Designing a minibinder against an Arc family DNA-binding protein

The surface that the binder covers is formed mainly by helices in the C-terminal half of the target, an Arc family DNA-binding protein from Alphaproteobacteria. Leucines and alanines lie there among charged side chains. The binder, a helical chain of 65 residues, meets this surface with its second and third helices.

Target sequence: MTDESKREAPISYRPPAHLRAQFRARVEKSGLSVNAYITKAIFDAVPPRQSRRPALAQQDLARLLAETAALRARLDALAPAGGPEAALYEEAVRSLHDIRLLLMQAMGRAP

Starting binder sequence: SNDVLSKEEKEELKKLVKKDPKEVIKILIKLKKELKKEIKKGESDETLENTLDIISFIVKLLAEQ

Modelled complex:
């Protein structure tokens, strides 16, 4: 059972018992903290998949740029005028801007 | 099927964004920091695309709220 067994509203995550060894091995192999690994792994089975994609699909990048613009507009409309929650929303808006710049940098790398 | 996100993982994020979208916003911010590190380290296009797929899903969920 120390081997890889071959699988929530709360912020915390507890892996199912039959998957705990595999979870720990994947976290260690990733070099990420547990929280960073959970965040990424919820959306991605990268270590078991190991497939290659030669380049980012331009259609997917364009769609993501449009979705980030829409999200930015919504965050601006919902943001509180001040206080500690305003700082979170401001950081989110800055993060969307950074994502947009990073996407444009990745597109410029395609040639 | 989407190997990047399991069905169960998608459903947990949908529940979380409805209950506490600020926690999903925090996840988005963390993923942006990871993307920046991955680009700086020269990670493979596959690694970058996987991170971007996760970011795209979260952005879509938040925009729908």
């Amino acid at each position: 059972m120390t081997d890889e067994s071959k699988r929530e509203a709360p912020i915390s995550y507890r892996p199912p018992a039959h998957l705990r060894a595999q979870f720990r091995a994947r976290v260690e192999k990733s070099g990420l903290s547990v929280n960073a690994y959970i965040t990424k792994a919820i959306f991605d089975a990268v270590p078991p998949r190991q497939s290659r994609r030669p380049a980012l699909a331009q259609q997917d990048l364009a769609r993501l740029l449009a979705e980030t613009a829409a999200l930015r507009a919504r965050l601006d409309a919902l943001a509180p005028a001040g206080g500690p929650e305003a700082a979170l929303y401001e950081e989110a808006v800055r993060s969307l801007h950074d994502i947009r710049l990073l996407l444009m940098q990745a597109m410029g790398r395609a040639p | 099927s989407n190997d990047v996100l399991s069905k169960e993982e998608k459903e947990e994020l949908k529940k979380l964004v409805k209950k506490d979208p600020k926690e999903v916003i925090k996840i988005l911010i963390k993923l942006k920091k990871e993307l920046k590190k991955e680009i700086k380290k020269g990670e493979s296009d596959e690694t970058l695309e996987n991170t971007l797929d996760i970011i795209s899903f979260i952005v879509k969920l938040l925009a729908e709220q």

All structures and outcomes here come from computation, and none has been measured in the laboratory. Each step makes replacements in the incumbent, the best binder so far, and is judged against it.

1. With I39Y and K41D, the design is expected to be a stronger binder, and it becomes the incumbent. In the second helix, binder I39 packs against target L102; tyrosine keeps that contact and adds a hydrogen bond to target Q105, which isoleucine's side chain cannot make. Position 41 has no lasting contact in either form. The pose also moves, pairing binder K36 with target D98 and separating binder E49 from the like charge of target D60. The tyrosine is a plausible contributor, but neither replacement is tested alone.

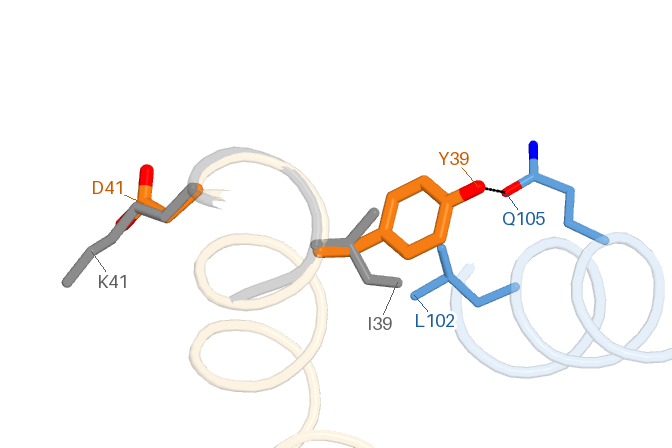
I39Y and K41D near target L102 and Q105, with the old binder laid onto the new pose; old side chains are gray, new ones orange and target residues blue. Each close-up shows one of several predicted models, with close polar atoms joined by dashes; the description keeps to bonds found in a majority of the models.

2. K33M with E49W is expected to leave binding about the same, so the incumbent stays. Methionine gives up the salt bridge from binder K33 to target E91. In the third helix, tryptophan trades the glutamate's contact with target A55 for broader packing on R53, P54, A57 and L61, and in the shifted pose binder D45 pairs with target R109. The gains and the loss may cancel.

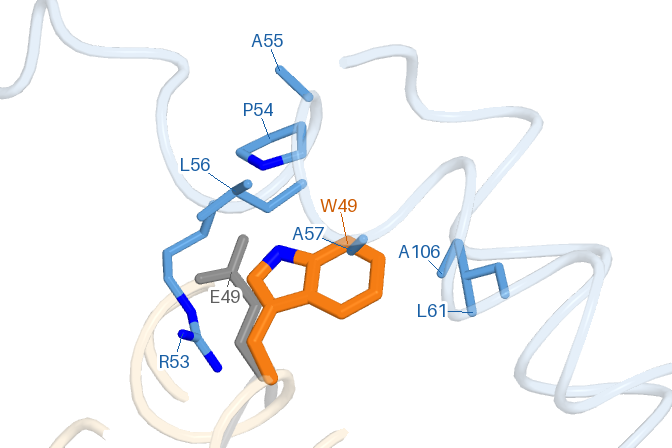
E49W with target R53 to A57, L61 and A106.

3. The pair E46S and Q65M is expected to make little difference and is not kept. Binder position 46 stays clear of the target. At the binder's C-terminus, methionine retains the backbone hydrogen bond to target R74 and adds packing on L78, with some movement of the pose. Extra nonpolar contact at so exposed an end may be worth little.

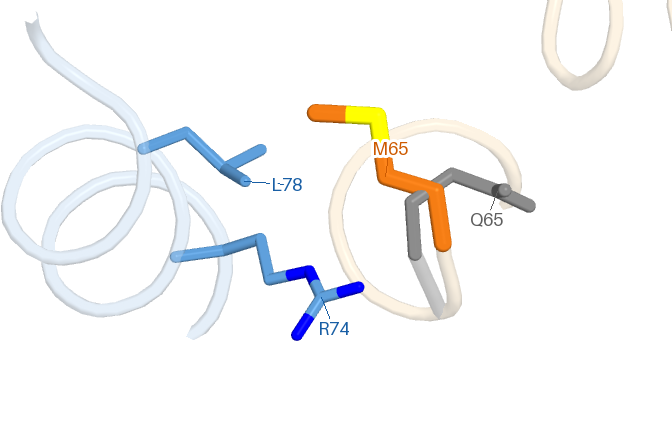
Q65M beside target R74 and L78.

4. E8L and L62V together are expected to give a much weaker binder, with no reliable pose, and are dropped. Binder E8, in the first helix, has no steady partner, whereas L62, in the third, rests on target L71. Valine is shorter and less suited to a helix, so it may fail to reach that leucine, although E8L could share the blame.

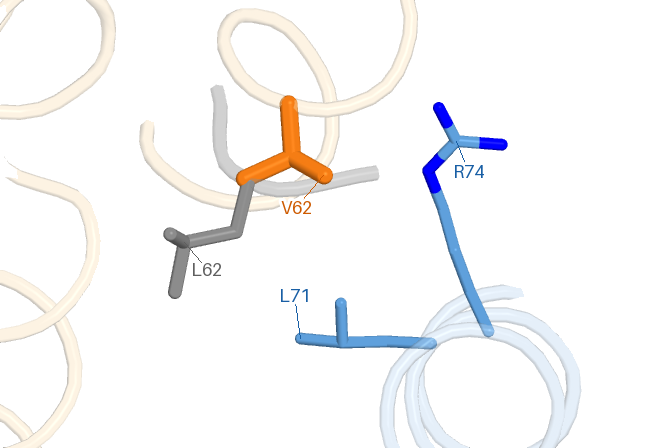
L62V, laid onto the earlier pose, near target L71 and R74.

5. Carrying D3E and K32R, the design is expected to be a weaker binder and is set aside. Binder position 3 remains out of contact. In the second helix, arginine reproduces the lysine's packing on target S95, D98 and I99 and its salt bridge to D98. The pose moves, however, and binder K36 loses its own bridge to D98. The bulkier arginine may interfere with the sharing of that carboxylate.

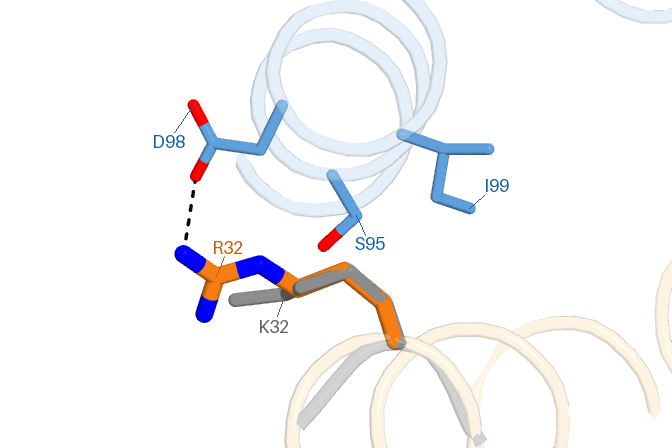
K32R against target S95, D98 and I99.

6. L52I alone is expected to make a far weaker binder, and the incumbent stands. Binder L52, in the third helix, packs on target L103, while the variant cannot be placed with confidence. Isoleucine is equally nonpolar but branches closer to the backbone. The contacts do not explain so large an effect.

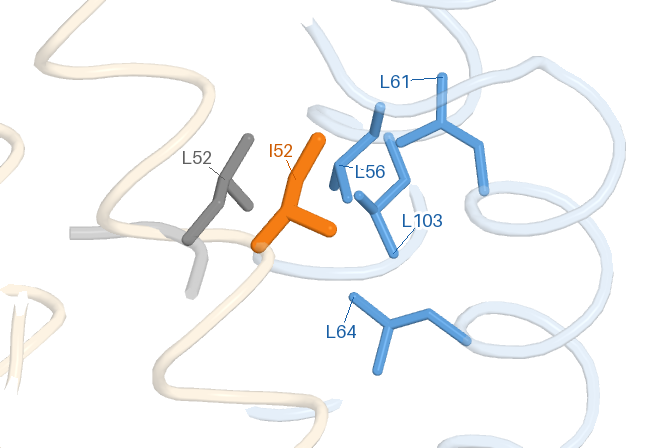
L52I, laid onto the earlier pose, among target L56, L61, L64 and L103.

7. A weaker binder is expected from L28Y with E49Q, which is not retained. Binder L28, in the second helix, only grazes target L71, L96 and I99, and binder E49 lies against target A55. The variant's placement is uncertain. A large ring with a hydroxyl may fit poorly in the aliphatic space at position 28, but the replacements cannot be separated.

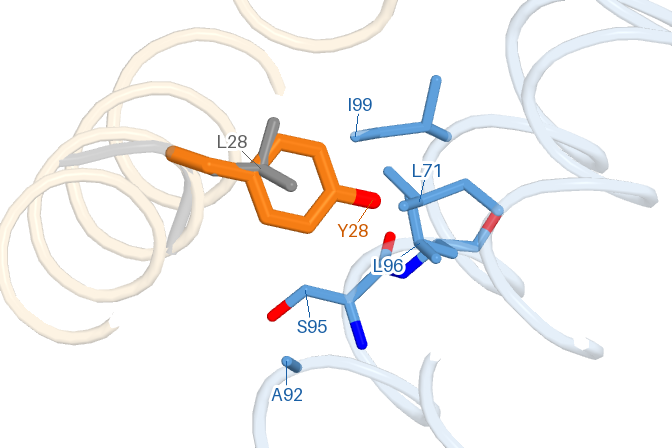
L28Y, laid onto the earlier pose, near target L71, A92, S95, L96 and I99.

8. The single replacement I29L is expected to yield a much weaker binder and is discarded. From the second helix, binder I29 packs on target E91 and A92; with leucine, no dependable pose emerges. Since the side chains are isomers, the result suggests that shape matters here as well as nonpolar character.

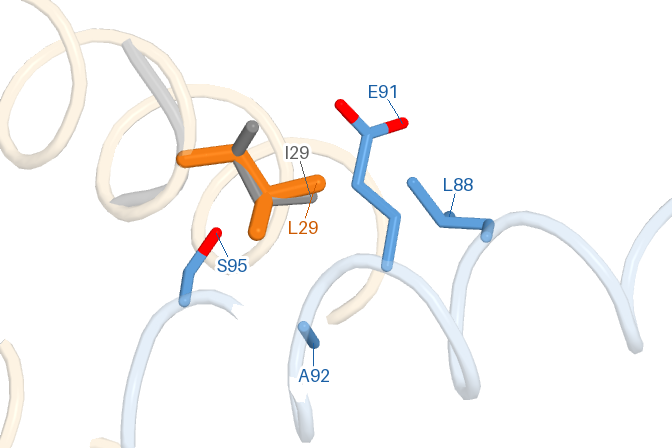
I29L, laid onto the earlier pose, near target L88, E91, A92 and S95.

9. With K22M and D53Y, the design is expected to be a far weaker binder, and neither is kept. Binder K22, early in the second helix, lies along target E85 and L88 and forms a salt bridge with E85. Binder D53 just brushes target L56. The variant has no trustworthy pose, so the lost charge at 22 and the added bulk at 53 are both possible causes.

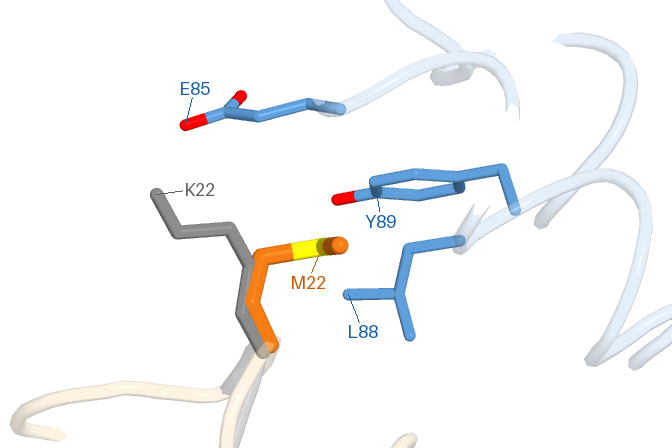
K22M, laid onto the earlier pose, near target E85, L88 and Y89.

10. A63L is expected to make a much stronger binder, and this design is the new incumbent. Near the end of the third helix, binder A63 makes only glancing contact with target L71 and R74. Leucine packs on E67, A70 and L71 and has a backbone hydrogen bond to R74, apparently filling room that alanine leaves empty. As the pose adjusts, binder K60 settles on target E67, though near the like charge of target R63, and binder S56 leaves target L64.

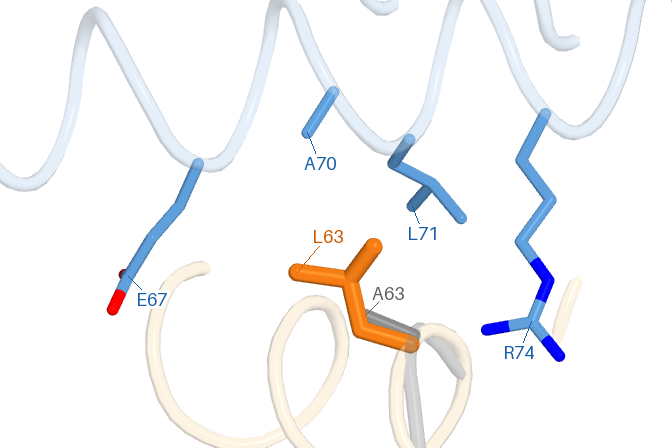
A63L with target E67, A70, L71 and R74.

11. E49D with D53E is expected to bind about as well as the incumbent, which remains. Binder position 49 exchanges packing on target L56 for a salt bridge to R109, while the longer glutamate at 53 takes up the L56 contact. Binder S56 returns to target L64 in the shifted pose. Contacts seem to be redistributed without net benefit.

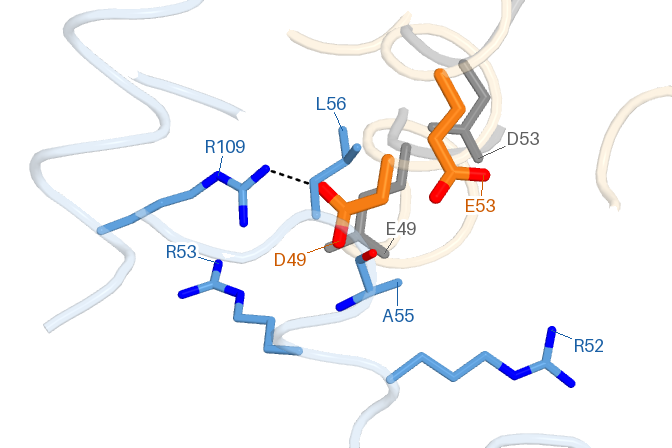
E49D and D53E near target R52, R53, A55, L56 and R109.

12. E43Q and L63K are expected to produce a far weaker binder, of uncertain pose, and are rejected. Binder E43 sits in a loop with no regular target contact. Lysine at 63 would bring a charge to the patch that leucine covers on target E67, A70 and L71, close to the positive R74. That is the likelier cause, though it is not isolated.

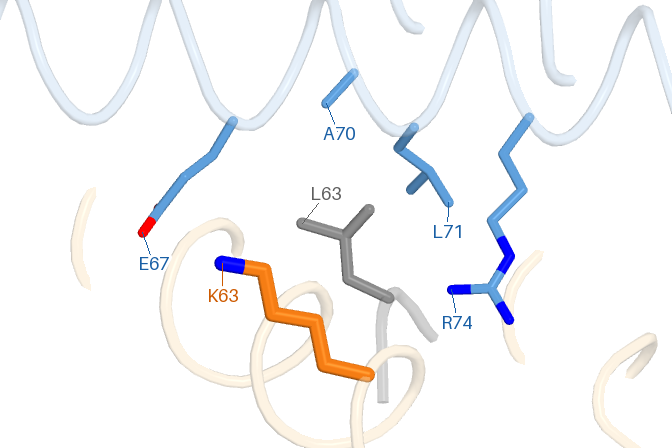
L63K, laid onto the earlier pose, near target E67, A70, L71 and R74.

13. With L63N alone, a much weaker binder is expected, so leucine stays. Asparagine hydrogen-bonds to target R74 but loses the packing on E67, A70 and L71. The second helix also shifts: binder K22 and K26 leave target L88, and binder L28 moves from target L96 to L71. Taken with alanine and lysine, this suggests that position 63 needs nonpolar bulk.

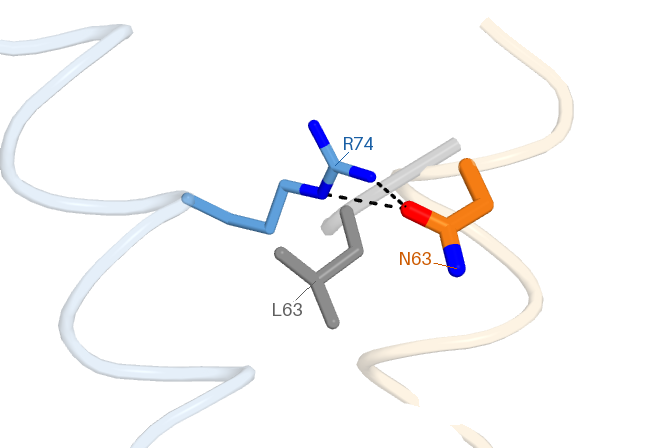
L63N beside target R74.

14. Combining E49D and L52I gives what is expected to be a stronger binder, and both enter the incumbent. Binder position 49 withdraws from target L56 and lightly touches R53, while I52 packs on target L103 as leucine does. In the altered pose, binder L28 packs on target I99, and binder Y39 hydrogen-bonds to the backbone of target L102 and A106. The contrast with step 6 suggests that isoleucine's effect depends on its setting, which now includes L63 and D49.

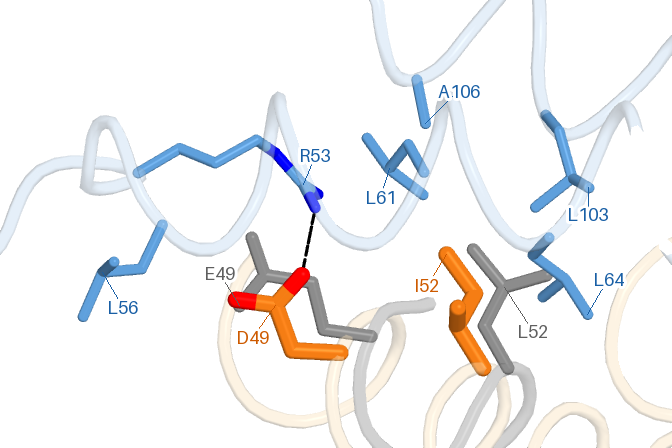
L52I and E49D near target R53, L56, L61, L64, L103 and A106.

15. V4K is expected to leave binding essentially unchanged and is not adopted. Neither residue engages the target from the binder's N-terminal loop. The salt bridge between binder K36 and target D98 disappears without evident cost, so its loss alone probably does not account for step 5.

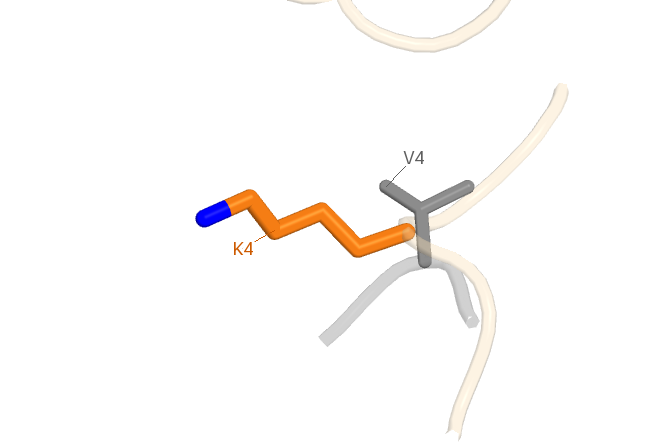
V4K, with no target residue close enough to be drawn.

16. For V59P, the expectation is a far weaker binder, and valine is retained. Binder V59 nestles among target L64, E67, T68 and L71, whereas the variant finds no convincing pose. Proline lacks the amide hydrogen needed within a helix and probably distorts the third helix where it meets the target.

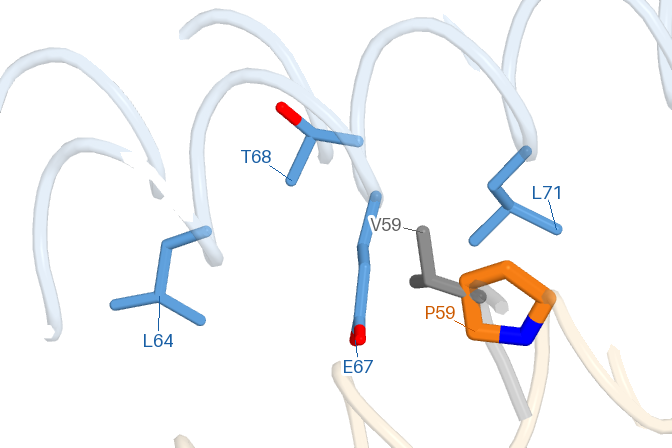
V59P, laid onto the earlier pose, among target L64, E67, T68 and L71.

17. Y39F with D49H is expected to be a comparable binder, leaving the incumbent in place. Phenylalanine loses the tyrosine's hydrogen bonds to the target backbone but packs on L102, Q105 and A106. Histidine packs on target A55 and L56, and the bridge from binder K36 to target D98 lapses. The ring at 39 may matter more than its hydroxyl, unless histidine is compensating.

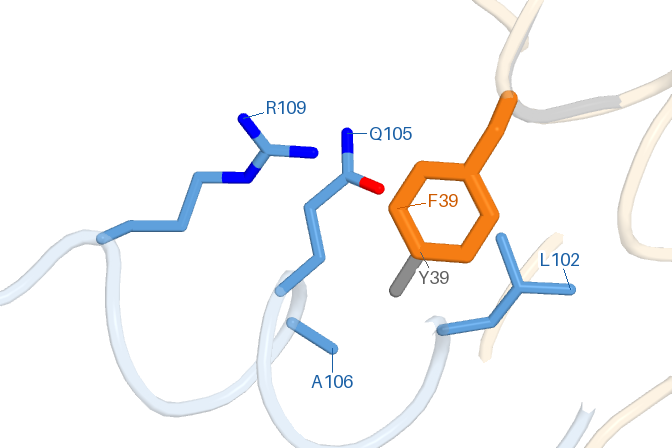
Y39F near target L102, Q105, A106 and R109.

The best design overall is that of step 14, carrying I39Y, K41D, E49D, L52I and A63L. It is expected to be a much stronger binder than the starting design, and its interface is modelled with confidence.

Final binder sequence: SNDVLSKEEKEELKKLVKKDPKEVIKILIKLKKELKKEYKDGESDETLDNTIDIISFIVKLLLEQ

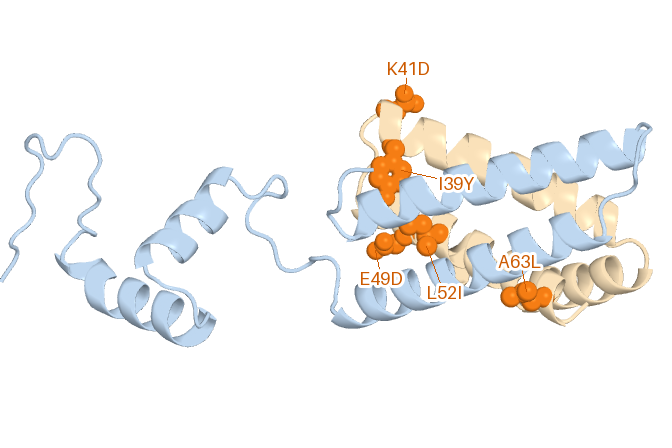
The final complex, with the target pale blue, the binder pale orange and side chains that differ from the start as orange spheres.

The predictions favor a binder that covers the target's nonpolar helical faces with closely fitted side chains. In the third helix, this means leucine at 63 against target E67, A70 and L71, supported by binder V59 and L62. Position 52 meets target L103 with an aliphatic residue, isoleucine being favored only alongside D49 and L63. In the second helix, binder L28 covers target L96 and I99, binder I29 fits against target A92, and an aromatic ring at 39 lies on target L102 and Q105. Binder lysines 22 and 32 complement target E85 and D98, while position 49 accepts varied side chains.

The predictions disfavor small or polar residues at 63, proline at 59 and leucine at 29. L62V, L28Y, K22M, D53Y and K32R also warrant caution, although each is tested only with a second replacement. At this interface, even an exchange of similar side chains can carry a large predicted cost.